The target is the putative HTH-type transcriptional regulator YgaV, from Alphaproteobacteria.

Target sequence: MNETDALAAFASISSATRLRILKLLVEAGTNGLSAGEIAAAVGATPSRTSFHLSNMSEAGLVTSSRMARQITYRLDFAVVGALMRYILEDCCKNNPTVRACCVTDGGC

Starting nanobody, numbered sequentially along the chain: QLQLVESGGGLVQAGGSLRLSCTASGSAAFMGWFRQGPGKEREFVAVIDVGEGNTYYVDSVKGRFTISRDNAKNTLYLQMNSLKSEDTAVYYCAADGESDDGKDYWGKGTRVTVSS

Modelled complex:
């Protein structure tokens, strides 16, 4: 992941609604969610939800596919993983204190 | 209370063009176009952030459709070029008012039929 892609991804998740969408799509996993299900879960209009999903898709965080009669949205977990690696390895240079905070038992 | 009136639908040959219009009776934060094809649920086509002017499109229409707005006339447009049979649908104008109540206002729709 290069800096341009990382900046686009950070800008996209720098929104309360889009961060909530990200968390919903993490929980949905490979099943994904429809735009209607996402709109209901975050309390947003169809127009506002479509704007947010398009923003996330352009940033590379979300993909979509047609499943039967509707479009299903999914988080691209590989892109999320690449963003986490960018922070840890490129930005933080694998600092031992930062890495220790990332373990399950958390040294922070 | 926000009313939306669409126009410009019709029958057109594949490869042809149409321009849809939607006149709004008041202010909106976001405006967009949705469509419902035969046997499908209503789906997103294009959206504009009225204040900032950012636009987004569903992938299947990128490069062929253009959403725009005339602020003075309070009118939303969808210029539809290089039409395909898959674009056949009822097209709905939608607007998110400036209230945060989670409800869009919808037009009655305008029918677009693309013949091959």
């Amino acid at each position: 992941m290069n800096e341009t892609d990382a900046l686009a991804a950070f800008a996209s998740i720098s929104s309360a609604t889009r961060l909530r969408i990200l968390k919903l799509l993490v929980e949905a996993g490979t099943n994904g969610l429809s735009a209607g299900e996402i709109a209901a879960a975050v309390g947003a209009t169809p127009s506002r939800t479509s704007f947010h999903l398009s923003n996330m898709s352009e940033a590379g965080l979300v993909t979509s596919s047609r499943m039967a009669r509707q479009i299903t949205y999914r988080l691209d977990f590989a892109v999320v993983g690449a963003l986490m690696r960018y922070i840890l390895e490129d930005c933080c240079k694998n600092n031992p204190t930062v890495r220790a905070c990332c373990v399950t038992d958390g040294g922070c | 209370q926000l009313q939306l009136v669409e126009s410009g639908g019709g029958l057109v040959q594949a490869g042809g063009s149409l321009r849809l219009s939607c006149t709004a009776s008041g202010s909106a934060a976001f405006m967009g176009w949705f469509r419902q094809g035969p046997g499908k649920e209503r789906e997103f086509v294009a959206v504009i952030d009225v204040g900032e002017g950012n636009t987004y499109y569903v992938d299947s229409v990128k490069g062929r459709f253009t959403i725009s707005r005339d602020n003075a006339k309070n009118t939303l447009y969808l210029q539809m070029n290089s039409l395909k049979s898959e674009d056949t649908a009822v097209y709905y104008c939608a607007a998110d008012g400036e209230s945060d109540d989670g409800k869009d206002y919808w037009g009655k729709g305008t029918r677009v039929t693309v013949s091959s």

All structures and effects of sequence changes described here were predicted by computation, not measured.

The first variant changed the nanobody's aspartate 96 to leucine, glycine 102 to tyrosine and aspartate 104 to tyrosine. Asp96 had formed a salt bridge with target Arg48 and a hydrogen bond with Thr45. Gly102 had grazed target Ala44 and Thr45, while Asp104 had hydrogen-bonded to Thr45 and Ser47. Predicted affinity was far lower, and the starting sequence remained the working design. No reliable pose emerged, but trading polar bonds for bulk plausibly contributed.

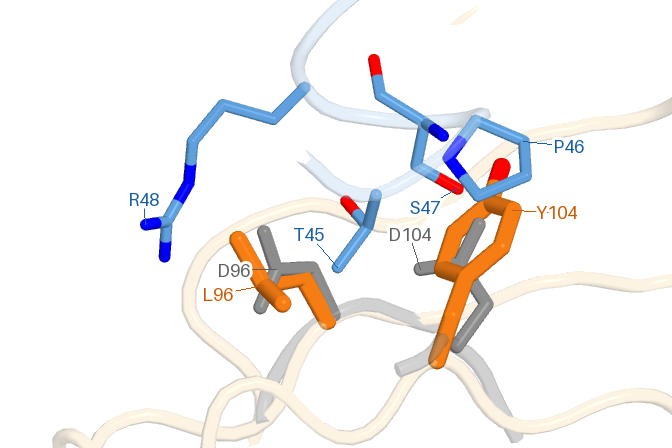
Aspartate 104 to tyrosine and aspartate 96 to leucine, overlaid on the earlier pose, with old side chains gray, new ones orange, and target Thr45, Pro46, Ser47 and Arg48 blue. These views use one predicted model apiece and draw its polar contacts as dashes; some don't hold up in repeat predictions, and the text doesn't count them.

Next came asparagine 54 to aspartate, tyrosine 56 to leucine and aspartate 100 to glutamate. Asn54 had touched target Phe51, and Asp100 had paired with target Arg48. Tyr56 had lain along the target helix against Phe51, Ser54, Asn55 and Glu58, hydrogen-bonding to Asn55. This variant was predicted to bind more weakly. Its contacts were uncertain, though leucine could supply neither tyrosine's ring nor its hydroxyl.

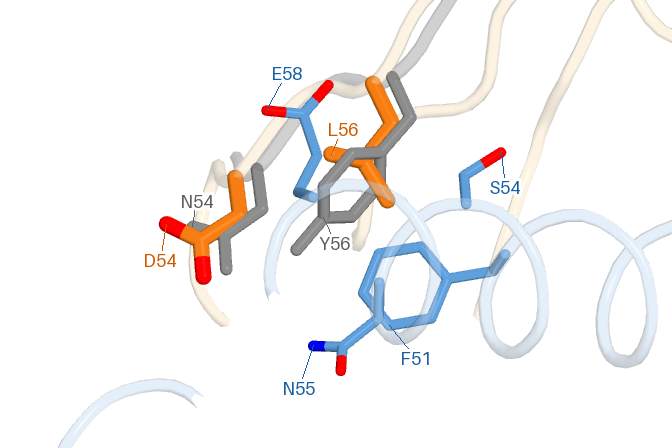
Tyrosine 56 to leucine and asparagine 54 to aspartate, with target Phe51, Ser54, Asn55 and Glu58.

Phenylalanine 30 to valine was paired with aspartate 49 to tryptophan. Both original residues had rested against target Phe51, and Phe30 also against Arg48. The pair was computed to be strongly unfavorable. The model could not place the variant confidently; shrinking one neighbor of Phe51 while enlarging another may have spoiled the fit.

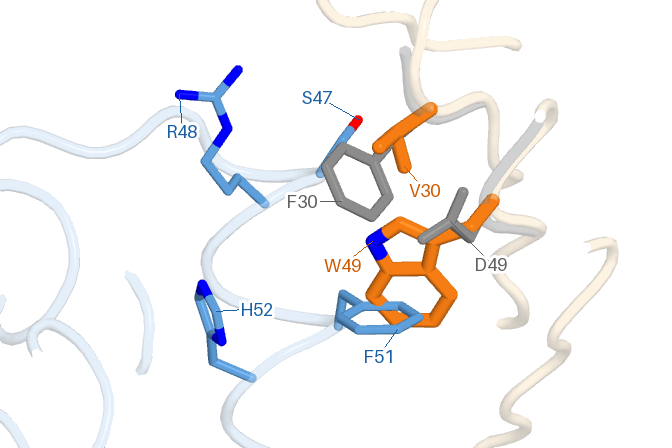
Phenylalanine 30 to valine and aspartate 49 to tryptophan, overlaid on the earlier pose beside target Arg48 and Phe51.

Another variant combined aspartate 96 to phenylalanine with serine 99 to leucine. Asp96 had engaged target Thr45 and Arg48, whereas Ser99 had no consistent partner. A much weaker binder was expected. Without a dependable pose, the lost salt bridge was a reasonable suspect but not an established cause.

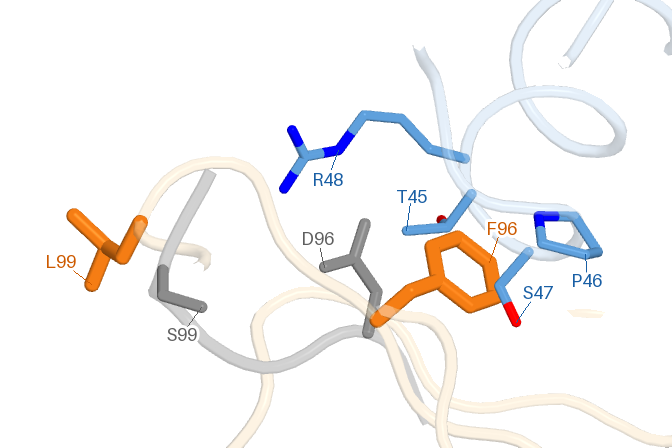
Aspartate 96 to phenylalanine and serine 99 to leucine, overlaid on the earlier pose beside target Thr45 through Arg48.

Aspartate 49 to asparagine, tyrosine 56 to tryptophan and glycine 102 to asparagine were tried together. Asp49 had met target Phe51, Tyr56 had covered the helix from there to Glu58, and Gly102 had brushed Ala44 and Thr45. Predicted affinity fell. The new contacts were unresolved, but tryptophan's larger ring may have fitted the helix poorly.

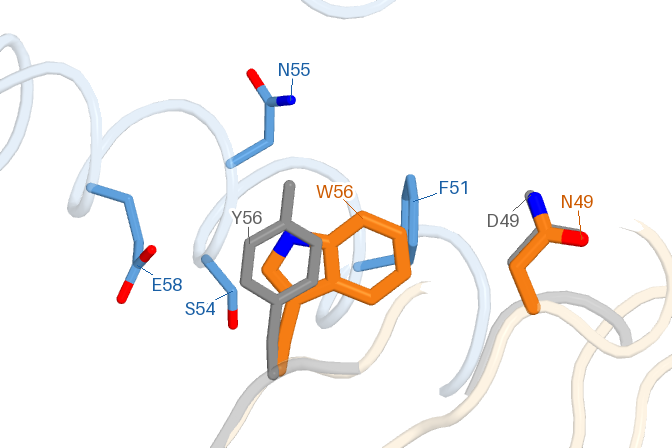
Tyrosine 56 to tryptophan and aspartate 49 to asparagine, overlaid on the earlier pose beside target Phe51, Ser54, Asn55 and Glu58.

Tyrosine 56 to asparagine, made alone, exchanged the ring lying on that helix for a short amide. It was computed to be unfavorable. Although the pose was uncertain, this isolated Tyr56 as important, probably because a shorter side chain could not span the same surface.

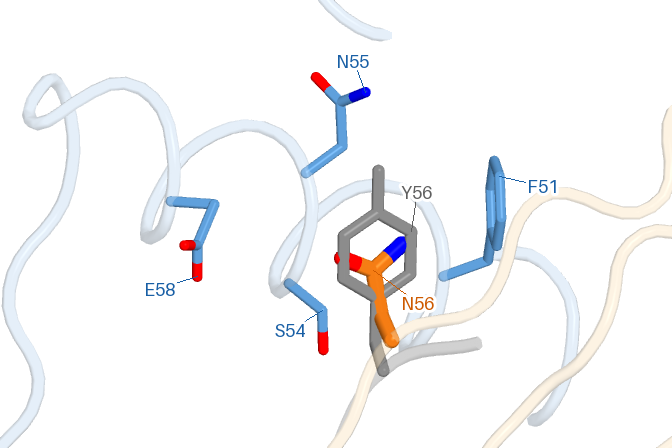
Tyrosine 56 to asparagine, with target Phe51, Ser54, Asn55 and Glu58.

Tyrosine 56 to serine kept a hydroxyl at the position that had bonded to target Asn55. Binding was again predicted to be weaker, with no trustworthy geometry. A hydroxyl apparently did not suffice without the ring that extended it and packed against the helix.

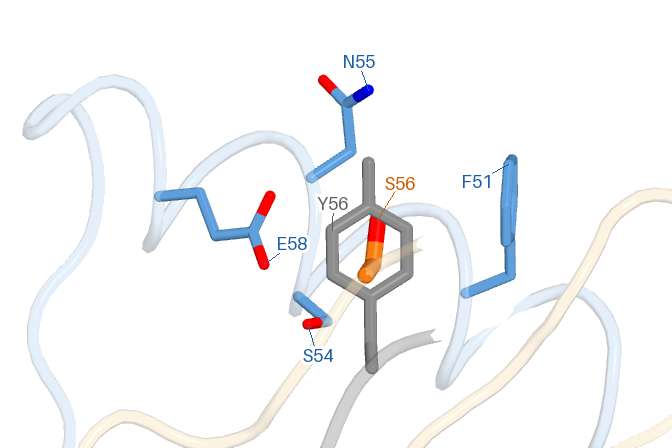
Tyrosine 56 to serine, with target Phe51, Ser54, Asn55 and Glu58.

Aspartate 96 to threonine and aspartate 100 to serine replaced both acidic partners of target Arg48 with small, neutral side chains. The result was expected to be a weaker binder. Its placement was unclear, but the outcome suggested that Arg48 favored a negative charge nearby, without showing which aspartate mattered more.

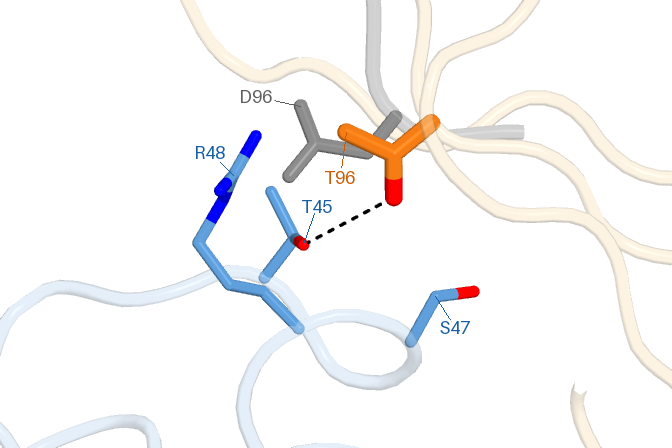
Aspartate 96 to threonine, with target Thr45, Ser47 and Arg48.

Aspartate 104 to lysine reversed the charge of a residue that had touched target Pro46 and hydrogen-bonded to Thr45 and Ser47. Predicted affinity dropped, and no pose was dependable. A long, positive side chain may have been unwelcome at the start of a helix that also carried Arg48.

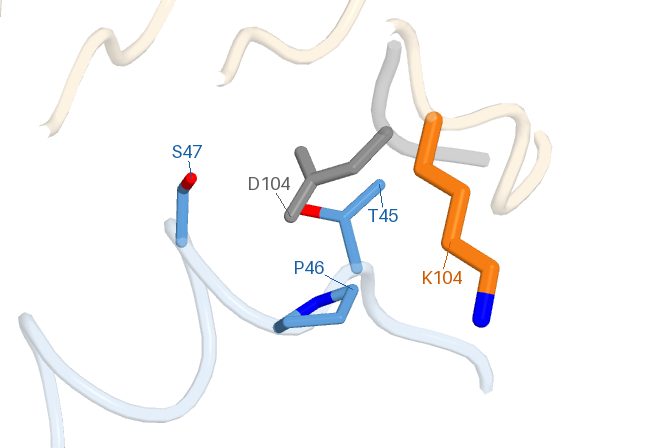
Aspartate 104 to lysine, with target Thr45, Pro46 and Ser47.

Aspartate 49 to asparagine returned, now with glutamate 98 to serine. Asp49 had leaned on target Phe51, while Glu98 had made no lasting contact. This variant was predicted to bind more tightly and became the working design. Asn49 still met Phe51, and Ser98 found no steady partner, so the contacts did not explain the gain or assign it to either replacement.

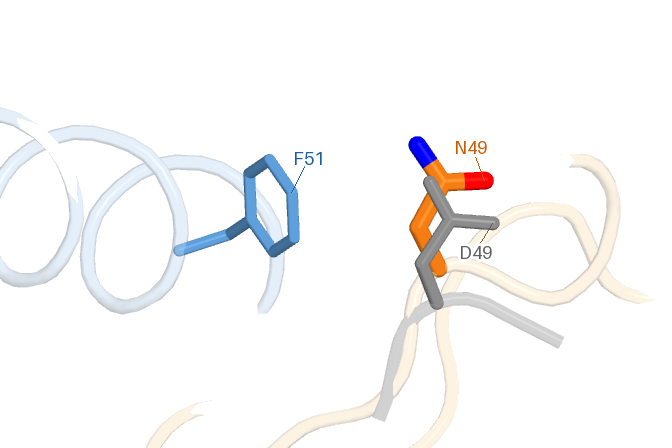
Aspartate 49 to asparagine, with target Phe51.

On that background, valine 47 to asparagine was combined with aspartate 96 to tyrosine. Val47 had packed against target Phe51, and Asp96 had bonded to Thr45 and Arg48. Computed affinity was much lower. No clear pose resulted, but placing an amide against an aromatic ring and removing a salt bridge could each have been costly.

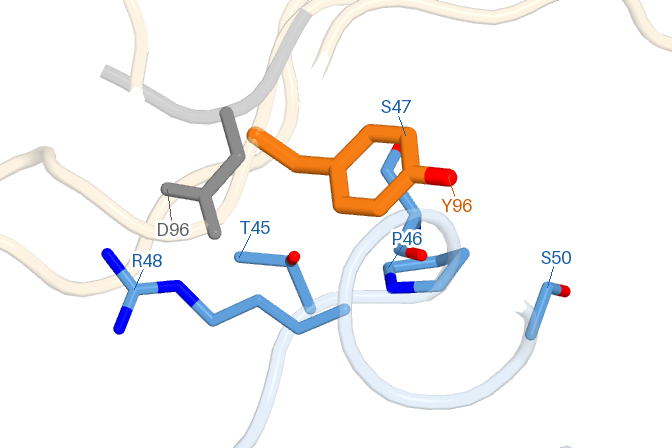
Aspartate 96 to tyrosine, overlaid on the earlier pose beside target Thr45 through Arg48 and Ser50.

The following variant changed phenylalanine 30 to tyrosine, glycine 32 to serine and lysine 103 to histidine. Phe30 had contacted target Arg48 and Phe51, Gly32 had no regular partner, and Lys103 had skimmed Thr45. The combination was computed to be favorable, and all three entered the working design. Tyr30 and His103 kept their predecessors' contacts, while Ser32 added a hydrogen bond to target Ser47. That bond was a plausible source of the gain, though Ser32 was never tested alone.

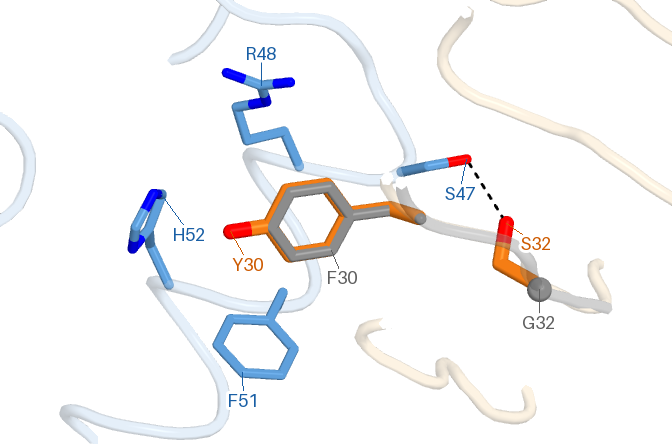
Phenylalanine 30 to tyrosine and glycine 32 to serine, with target Ser47, Arg48, Phe51 and His52.

Alanine 29 to serine altered a residue in faint contact with target Arg48. Predicted affinity was essentially unchanged, so alanine stayed. Serine remained just as peripheral, which probably explained the indifference. Elsewhere, target Thr45 lost its hydrogen bond from Asp96 and its packing with Asp104, at no evident cost.

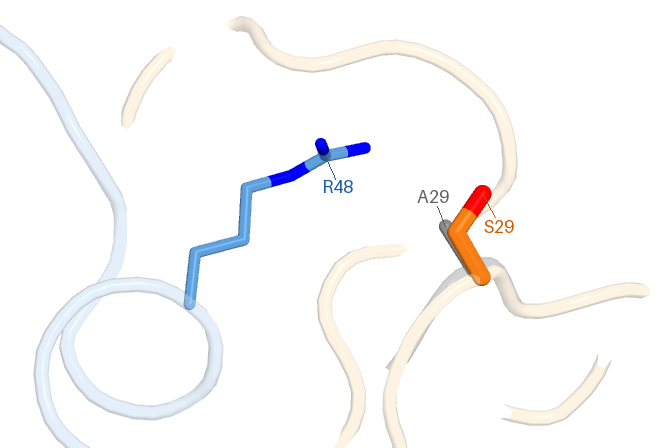
Alanine 29 to serine, with target Arg48.

Aspartate 104 to serine shortened a side chain that had lain against target Thr45, Pro46 and Ser47, hydrogen-bonding to Thr45 and to both the side chain and backbone of Ser47. The variant was expected to be a stronger binder and became the working design. Ser104 kept only the packing on Thr45, and Asp96 lost its hydrogen bond to that residue, but Ser32 now also packed against Ser47. Perhaps aspartate's bonds had not repaid the cost of stripping water from its charge, or the smaller residue let Ser32 settle closer.

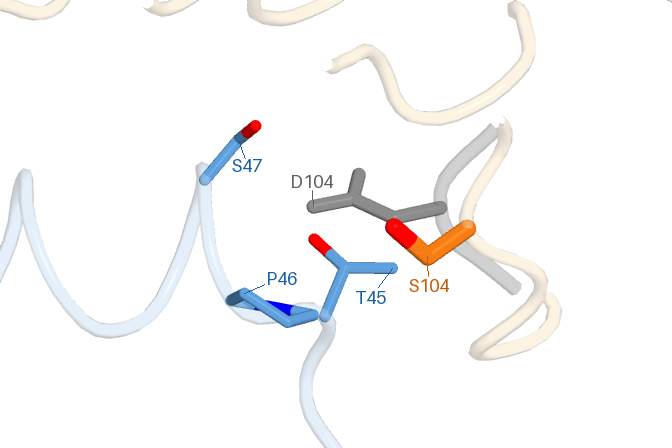
Aspartate 104 to serine, with target Thr45, Pro46 and Ser47.

Tyrosine 30 to phenylalanine restored the original ring against target Arg48 and Phe51. Binding was predicted to be about the same, and Tyr30 was retained. Phenylalanine made the same contacts, suggesting that the hydroxyl contributed little.

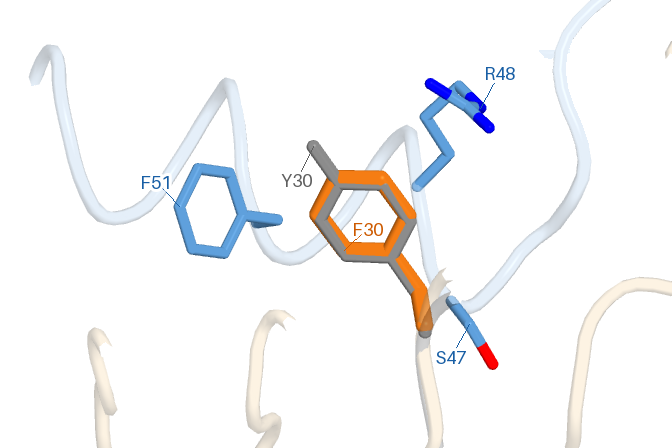
Tyrosine 30 to phenylalanine, with target Ser47, Arg48 and Phe51.

Asparagine 49 to glutamate put an acid back at a position touching target Phe51. The replacement was computed to be roughly neutral and was not adopted. Glu49 still met Phe51, and Tyr30 gained contact with target Ser47. Position 49 thus appeared to tolerate negative charge, which cautioned against crediting the earlier gain to its removal there.

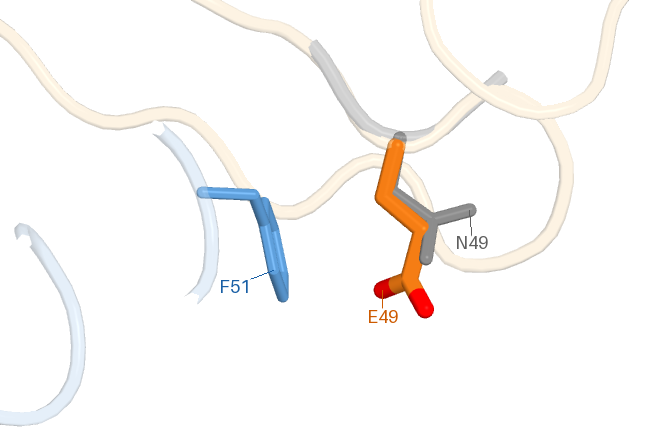
Asparagine 49 to glutamate, with target Phe51.

The best design overall carried Tyr30, Ser32, Asn49, Ser98, His103 and Ser104. It was predicted to bind far more tightly than the starting nanobody, with moderate confidence in the modelled interface.

Final sequence: QLQLVESGGGLVQAGGSLRLSCTASGSAAYMSWFRQGPGKEREFVAVINVGEGNTYYVDSVKGRFTISRDNAKNTLYLQMNSLKSEDTAVYYCAADGSSDDGHSYWGKGTRVTVSS

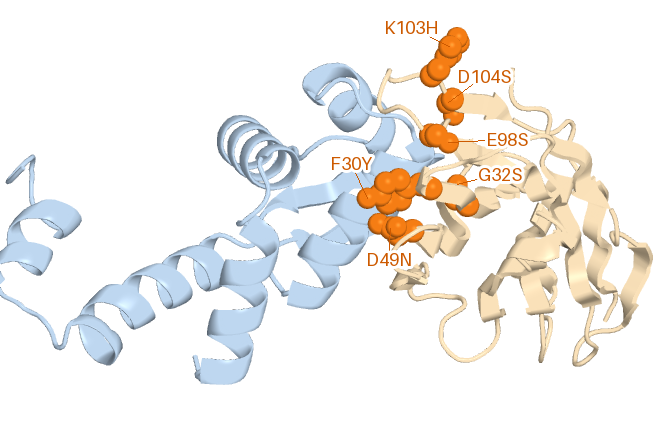
The whole final complex, with the target pale blue, the binder pale orange and side chains that differ from the start as orange spheres.

The predictions favored a binder that surrounded target Phe51 and offered negative charge to Arg48. Binder position 56 preferred tyrosine: asparagine and serine each lowered predicted affinity, as did combinations containing leucine or tryptophan. Position 30 accepted phenylalanine or tyrosine, and position 49 asparagine or glutamate. Val47, Asp96 and Asp100 seemed best preserved, although they were only ever replaced alongside other residues, and every variant with a bulky side chain at 96 was predicted to bind far more weakly. Near target Thr45 and Ser47, the predictions favored small polar residues, namely serine at binder position 104 and probably at 32. Lysine at 104 was the clearest thing to avoid there, and no variant that introduced a large hydrophobic residue in place of a polar one improved predicted binding.